# Fitting a nanobody to the surface of ThiS

How does a binder cover exposed hydrocarbon while accommodating the charges and backbone groups around it? That is the problem posed by this site on the thiamine biosynthesis protein ThiS from Anaerolinea. Its strands display leucine and valine side chains, while acidic residues, an arginine and polar loops lie nearby. Burying the first group is generally favorable, but burying the second has a cost unless new partners replace the lost water.

The target sequence: MEKPTITIRLRDQKYTIQGASTVREALEILQIPPELFLVVRNGELLDGETPLNDGDFLQLVGAISGGSAK

The starting nanobody (VHH): EVQLVESGGGLVQPGRSLTLSCAASGFTVSDYIMGWYRQAPGKQRELVAAIGRTSTTYADSVKGRFTISRDNAKNSIYLQMNSLRPEDTALYYCARIDILPNSGPKFYWGQGTQVTVSS

The two are predicted to dock like this:
Amino acid sequence: MEKPTITIRLRDQKYTIQGASTVREALEILQIPPELFLVVRNGELLDGETPLNDGDFLQLVGAISGGSAK
Amino acid sequence: EVQLVESGGGLVQPGRSLTLSCAASGFTVSDYIMGWYRQAPGKQRELVAAIGRTSTTYADSVKGRFTISRDNAKNSIYLQMNSLRPEDTALYYCARIDILPNSGPKFYWGQGTQVTVSS
């Protein structure tokens, strides 16, 4: 069986990851501190325990405003 | 027209509580991701809490102490702040956060309400 594949978009960048079952795990794989971003799927705010499915597309919103080059 | 008006800030001693309010007009708060951000002098504006249709998120520094909530009848969101610390001193902003499919997020901000935690 293949692992689930998730796409994550941050601004103009996209990341493809495998093997994450939850939002928290996806951020851990990317080494993204979860406190720095909100995670959104289809306009819905997700929490870290939200389960992920193969083909999910997540958008990240920065927790720091007023400085896009962090 | 989108307007957000924060209130409830003030000067309090460490360990005390405050409740911030954000009254919205021009849109329905339950249709959007809403949040509280804060900005201390010399620092960038940072997320405190966000609320969506079914989920909430908190900055690690406030988990267990702060609670975001929504009252749809009053078209308002709130931030209950307990166990306040001097490090929580900041100008607190209410925000509507629009997620745009082909660009970065768009923020609508209120004017801010000052919270000062000092002995």
């Amino acid at each position: 069986m293949e692992k689930p594949t998730i796409t994550i978009r941050l601004r103009d960048q996209k990341y493809t990851i495998q093997g994450a079952s939850t939002v928290r795990e996806a951020l851990e794989i990317l080494q993204i501190p979860p406190e720095l971003f909100l995670v959104v799927r289809n306009g819905e705010l997700l929490d870290g325990e939200t389960p992920l499915n193969d083909g999910d597309f997540l958008q990240l919103v920065g927790a720091i405003s007023g400085g896009s080059a962090k | 027209e989108v307007q957000l008006v924060e209130s409830g800030g003030g000067l309090v001693q460490p360990g005390r509580s405050l409740t911030l309010s954000c009254a919205a007009s021009g849109f329905t708060v339950s249709d959007y991701i809403m949040g509280w951000y804060r900005q201390a002098p010399g620092k960038q504006r940072e997320l405190v809490a966000a609320i969506g249709r079914t989920s909430t998120t908190y900055a690690d520094s406030v988990k267990g102490r702060f609670t975001i909530s929504r009252d749809n009848a009053k078209n308002s969101i709130y931030l209950q702040m307990n166990s306040l610390r001097p490090e929580d001193t900041a100008l607190y902003y209410c925000a509507r956060i629009d997620i745009l499919p082909n660009s970065g997020p768009k923020f609508y901000w209120g004017q801010g309400t000052q919270v000062t935690v000092s002995s």

All structures and effects on binding described here are computed, not measured. Residues are numbered sequentially along each chain, not by an antibody scheme. Every substitution is in the binder, and each mutant is compared with the working design, the best one so far.

## CDR3 and CDR2 near the target's Arg9 and Glu44

Do P101E and N102D together do anything to binding? Not really: the prediction is neutral, and neither is kept. The binder's Pro101 and Asn102, in CDR3, hydrogen-bond to the target's Arg9 through their backbones, and the acidic replacements do the same. Neither forms a salt bridge, so placing opposite charges near each other does not ensure that they pair.

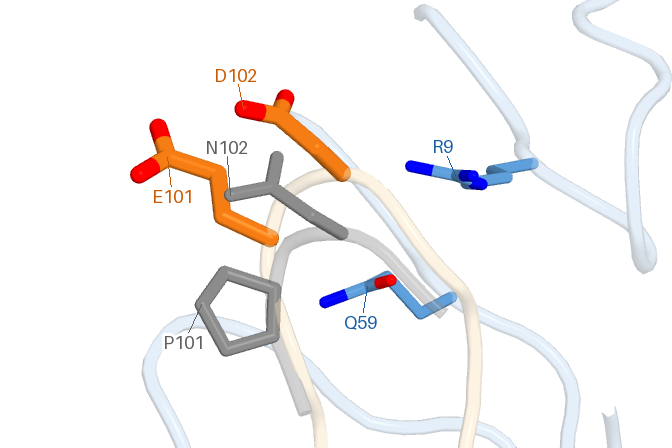
P101E and N102D near the target's Arg9 and Gln59, with old side chains gray, new ones orange and target residues blue. Each close-up shows one of several predicted models, with close polar atoms joined by dashes; a bond that most other predictions lack is treated as absent in the text.

Would T54R be expected to raise or lower binding? Neither, most likely, so the working design stands. In CDR2, Thr54 only grazes the target's Glu44, and arginine does no more. The binder's neighboring Arg53 loses its packing against Glu44, at no evident cost.

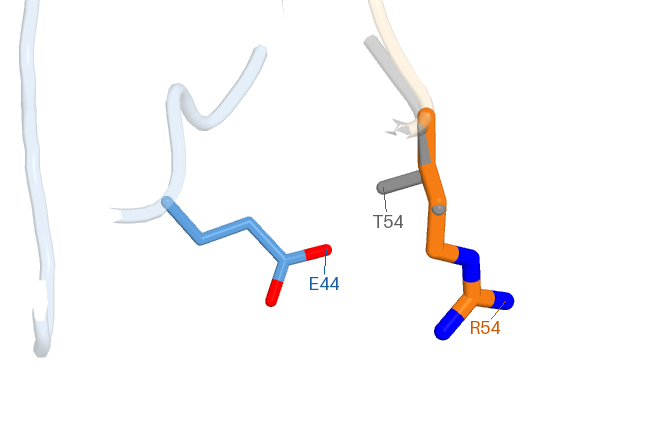
T54R beside the target's Glu44.

Is R53K with G104D an upgrade? No, it is a predicted sideways move and is set aside. The binder's Arg53 lies against the target's Glu44 and forms a salt bridge with it, whereas Lys53 holds no lasting contact. In CDR3, Asp104 brushes the target's Arg9 and Arg11, which glycine does not, and the binder's Leu100 gains a backbone hydrogen bond to the target's Gln59. Either the salt bridge is worth little or these changes offset its loss.

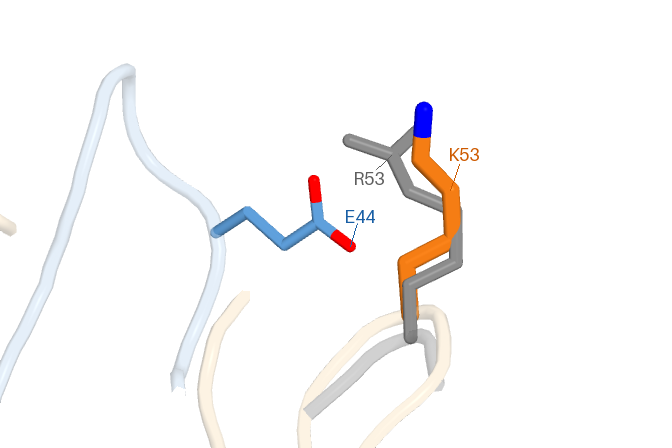
R53K beside the target's Glu44.

Would the N102T mutant outcompete the working design? Plausibly not: they are modelled as evenly matched, and asparagine stays. Threonine gives up the backbone hydrogen bond to the target's Arg9 for a faint contact, which suggests that this bond contributes little.

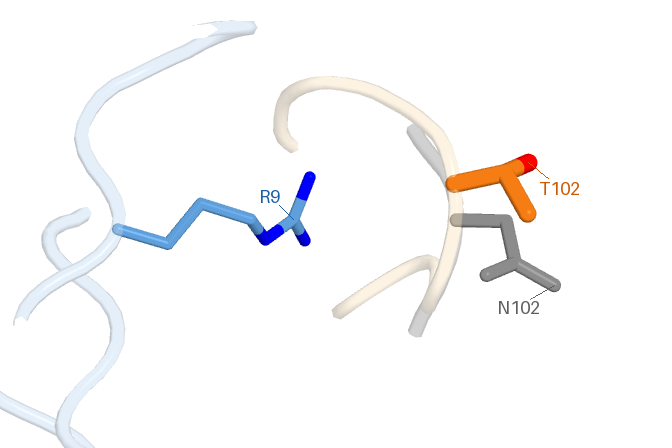
N102T beside the target's Arg9.

## CDR2 along the target's Leu45 loop

What is the likely effect of A50I with G52F? A large predicted loss in binding, so both are dropped. The binder's Ala50 rests on the target's Leu38, and its Gly52 lightly meets the target's Leu45. The mutant cannot be placed reliably on the target, so its contacts are unknown. Crowding is a reasonable inference when two tiny residues become bulky, but this pair cannot show which is responsible.

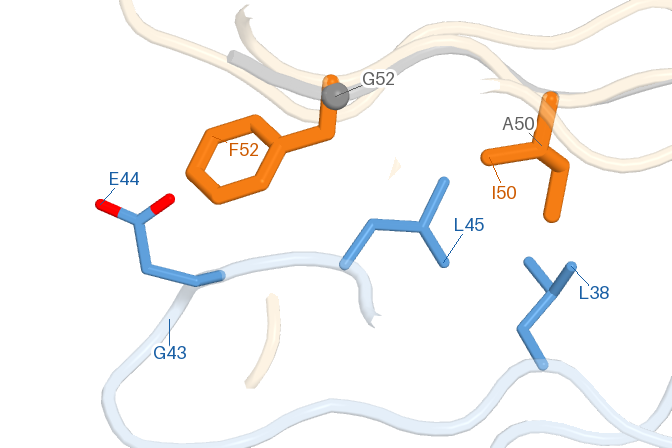
A50I and G52F, laid onto the earlier design's pose, with the target's Leu38, Gly43, Glu44 and Leu45.

How do S55Y and F107N alter the interaction? They leave its predicted strength about the same and are not kept. The binder's Ser55 touches the target's Leu45 and hydrogen-bonds to its backbone, while tyrosine lies against the target's Leu46 and Asp47 instead. In CDR3, position 107 trades a marginal contact with the target's Val61 for equally slight ones with Ser68 and Ala69. The backbone bond from the binder's Leu100 to the target's Gln59 appears again. Gains and losses may roughly balance.

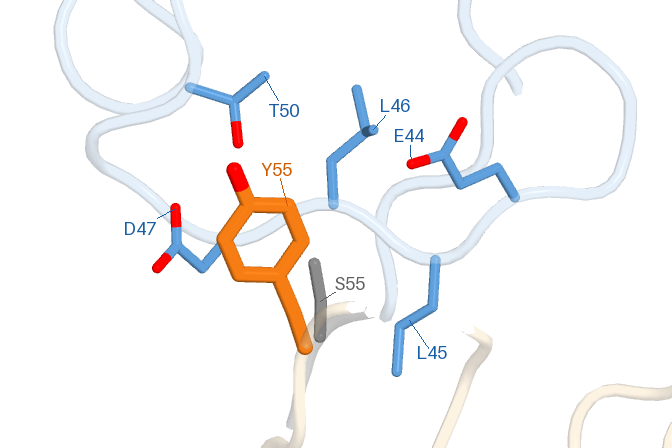
S55Y with the target's Leu45, Leu46 and Asp47.

Does S55M with P101T change binding at all? Not appreciably, by computation, so the working design holds. Met55 loses serine's hydrogen bond but contacts the target's Leu45 and Asp47, and the binder's Thr57 also settles against that leucine. Thr101 retains the bond to the target's Arg9, as a backbone contact can when only the side chain changes.

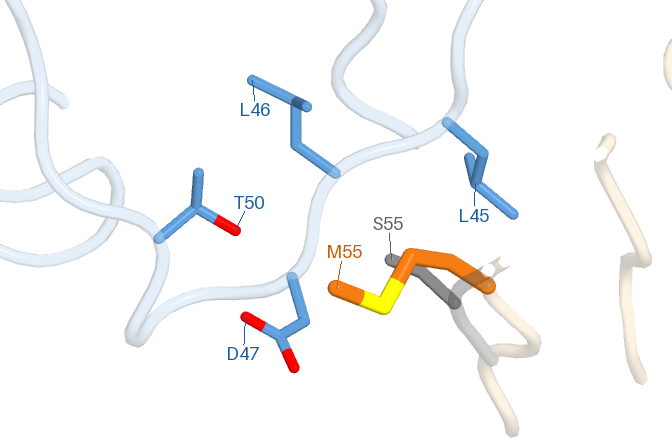
S55M with the target's Leu45, Leu46, Asp47 and Thr50.

Should R53N with T56V raise or lower binding? Neither is expected, and the pair is left behind. Asn53 has no stable contact with the target, and the binder's position 56 skims the target's Leu45 as either threonine or valine. A second mutant thus loses the salt bridge to the target's Glu44 without a clear penalty, perhaps because water solvates the separated charges nearly as well.

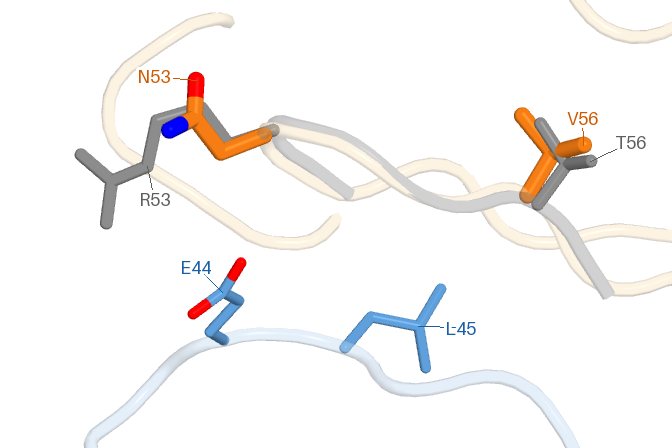
R53N and T56V with the target's Glu44 and Leu45.

## The target's strands and adjoining loops

Is I99V an upgrade over the working design? Yes, it is a predicted upgrade, and Val99 is carried forward. This CDR3 residue sits against the target's Val40 and Gln59 both before and after losing one carbon, and the binder's Leu100 gains its backbone hydrogen bond to Gln59. The smaller side chain may let the loop sit more comfortably on the strands. That bond also appears in two neutral mutants, however, so it is not a sufficient explanation.

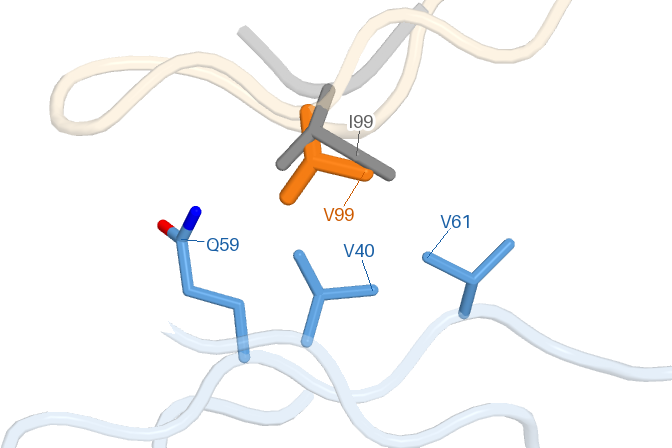
I99V with the target's Val40, Gln59 and Val61.

Would a mutant carrying I51F and G52I outcompete the working design? No, it is predicted to lose by a wide margin and is discarded. The binder's Ile51 and Gly52 each make only glancing contact with the target's Leu45, yet enlarging them leaves no dependable model of the complex. Suspicion falls on position 52, which is also enlarged in the earlier large loss, although Phe51 could contribute.

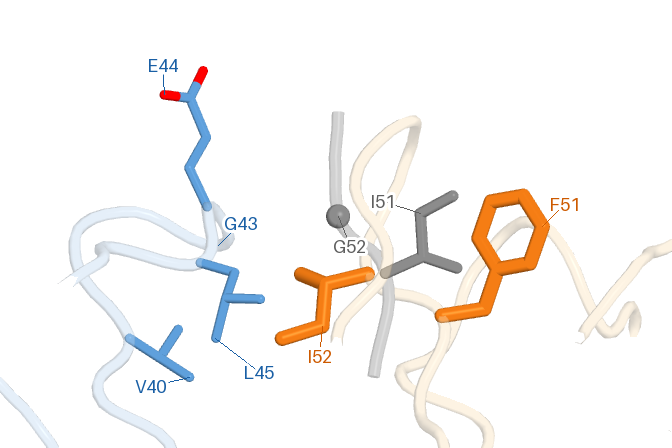
I51F and G52I with the target's Val40, Gly43, Glu44 and Leu45.

What is the likely effect of S55A with F107Y? A predicted gain in binding, and both join the working design. Ala55 gives up serine's hydrogen bond but nestles against the target's Leu45, Leu46 and Asp47. The binder's Phe107 only brushes the target's Val61 and Ser65, whereas tyrosine makes firmer contact with Ser65. Closer packing at either place could explain the gain, and neither substitution is tested alone.

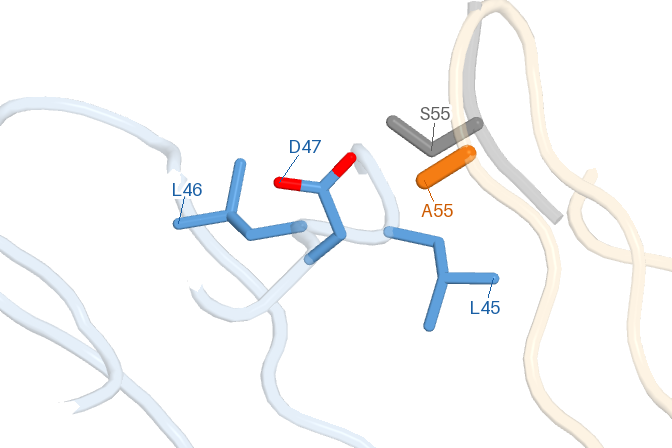
S55A with the target's Leu45, Leu46 and Asp47.

How do I33N and P105M alter the interaction? It is greatly diminished in the prediction, and neither is kept. In CDR1, Ile33 covers the target's Val40 and Leu45, while asparagine instead hydrogen-bonds to the target's backbone at Gly43 and Leu45. In CDR3, Met105 preserves proline's contact with the target's Val61.

The changes spread. The binder's Tyr37, Ala50 and Ala55 lose their packing against the target's Ser65, Leu38 and Leu45, respectively. Meanwhile the binder's Thr57 reaches the target's Leu45, and its Tyr107 bonds to the backbone of the target's Gly62. A plausible reading is that new hydrogen bonds cannot repay the lost hydrophobic cover, though the effect of I33N is not separated from that of P105M.

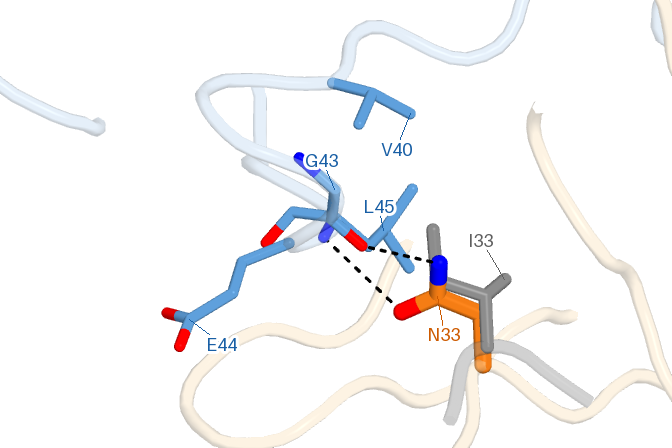
I33N with the target's Val40, Gly43, Glu44 and Leu45.

## Binder position 52 opposite the target's Leu45

Does G52L alone do anything to binding? Yes, it is predicted to weaken it severely, so glycine stays. A light touch on the target's Leu45 gives way to a complex with no trustworthy arrangement. Here a change at position 52 is enough on its own. Glycine may leave room for the target's loop, or allow a backbone shape that CDR2 needs, and either idea fits the phenylalanine and isoleucine mutants too.

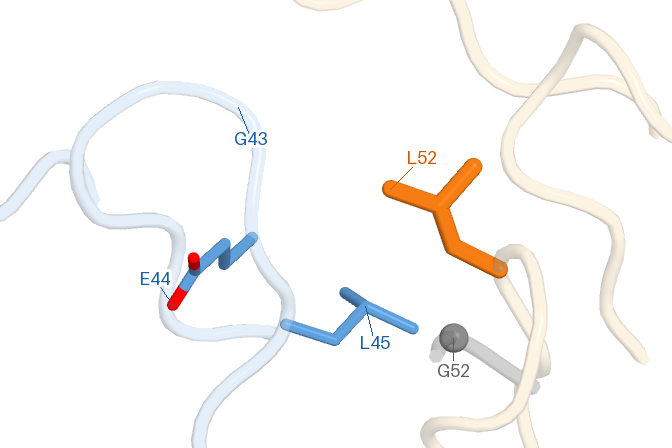
G52L with the target's Gly43, Glu44 and Leu45.

Would G52L combined with I97L be expected to raise or lower binding? Lower it, and by a lot, so the pair is rejected. In CDR3, Ile97 is only just in contact with the target's Leu38. Once again the mutant cannot be positioned with confidence. I97L does not rescue G52L, and its own effect remains unknown.

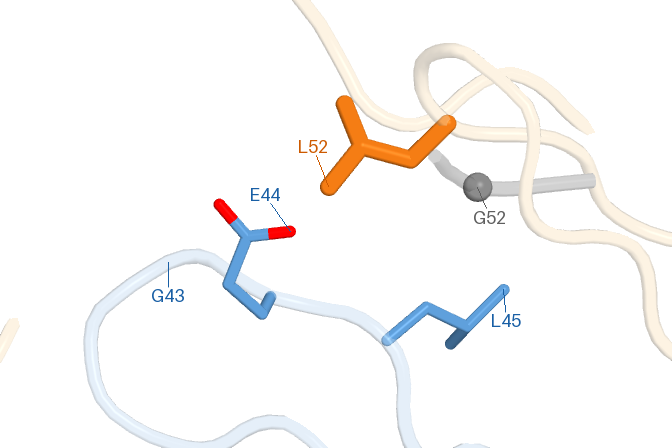
G52L, from the mutant that also carries I97L, with the target's Gly43, Glu44 and Leu45.

## Around the target's Arg9 and Leu38

Is P101E by itself an upgrade? No, it is computed to be a sideways move, and proline remains. The backbone hydrogen bond to the target's Arg9 persists, again without a salt bridge. Proline, threonine and glutamate all support this contact, so the side chain seems to matter little.

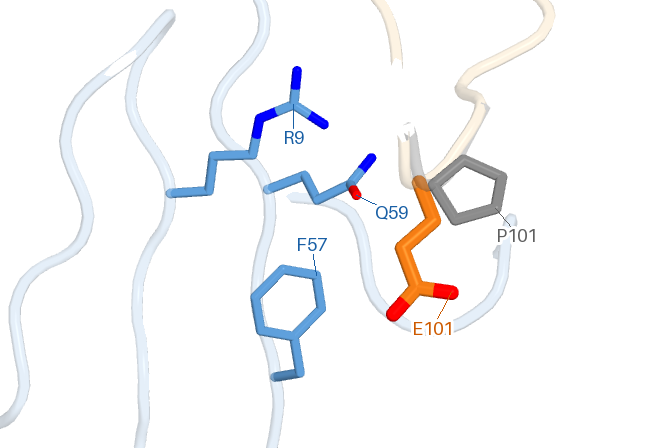
P101E with the target's Arg9, Phe57 and Gln59.

Would the N102Y mutant outcompete the working design? Probably not: their predicted binding is about equal, and tyrosine is not adopted. In the current working design, Asn102 only grazes the target's Arg9, and the larger aromatic ring adds no firmer contact.

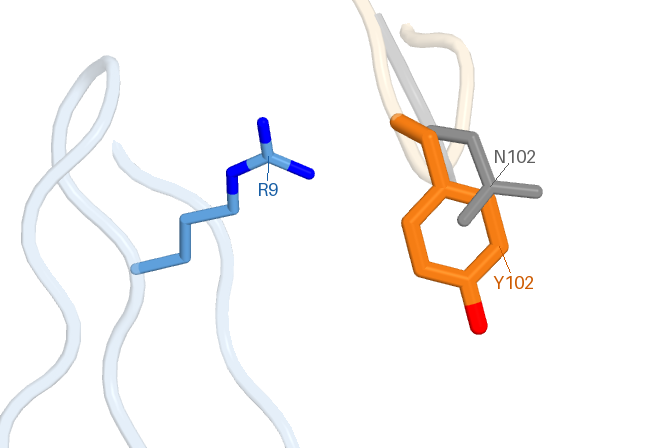
N102Y beside the target's Arg9.

What is the likely effect of T57K? A gain in predicted binding, and Lys57 is kept. In CDR2, Thr57 leans on the target's Leu38. Lysine preserves that contact and adds hydrogen bonds to the target's backbone at Pro34 and Phe37. Its construction probably suits both jobs, with a hydrocarbon stem to lie along the leucine and an amino group to reach backbone carbonyls. The target's Glu35 is nearby, but no salt bridge to it is seen.

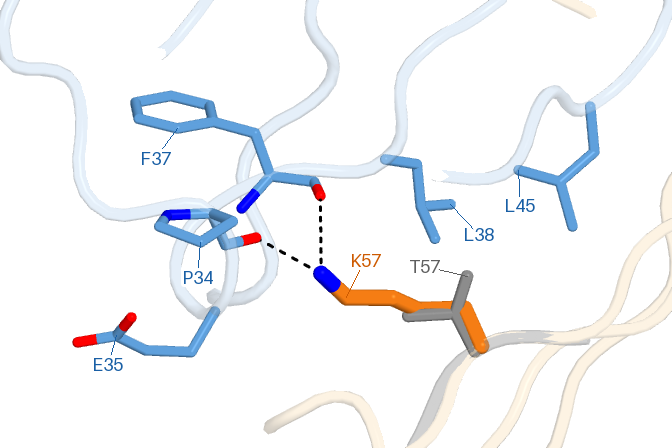
T57K with the target's Pro34, Glu35, Phe37 and Leu38.

## The whole interface

The best design overall carries S55A, T57K, I99V and F107Y. It is predicted to bind far better than the start, and its modelled interface is moderately confident.

Its sequence: EVQLVESGGGLVQPGRSLTLSCAASGFTVSDYIMGWYRQAPGKQRELVAAIGRTATKYADSVKGRFTISRDNAKNSIYLQMNSLRPEDTALYYCARIDVLPNSGPKYYWGQGTQVTVSS

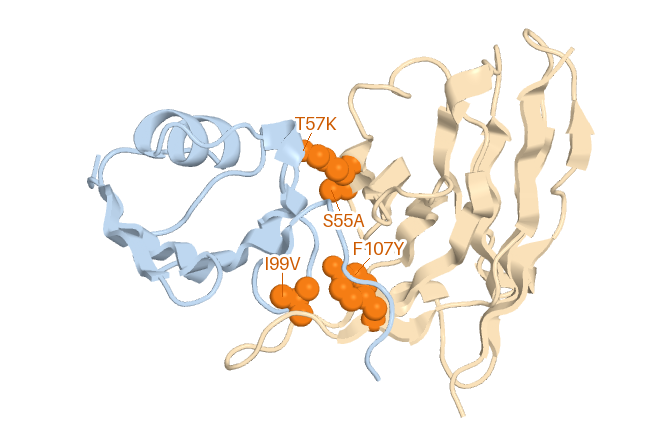
The whole final complex, with the target pale blue, the binder pale orange and the side chains that differ from the start as orange spheres.

The predictions favor compact nonpolar side chains over the target's hydrophobic residues. The binder's Ile33 covers the target's Val40 and Leu45, its Leu47 and Ala50 meet the target's Leu38, and its Val99 and Pro105 share the target's Val61. The framework also holds the target's loop from Ala63 to Gly67, through backbone hydrogen bonds from the binder's Arg45 and Leu47 and packing from its Tyr37, Gln44 and Trp109. These framework positions are never varied, so their preferences are untested.

Around this center, the predictions favor lysine at binder position 57, where it reaches the target's backbone, and alanine at 55 together with tyrosine at 107. Binder positions 53, 54, 101 and 102 appear tolerant, and adding charge near the target's Arg9 or Glu44 brings no computed benefit. Above all, the predictions argue against bulk at binder position 52, where glycine is preferred despite making so little contact. With less certainty, they also argue against exchanging the hydrophobic Ile33 for a polar side chain, even one that makes new hydrogen bonds.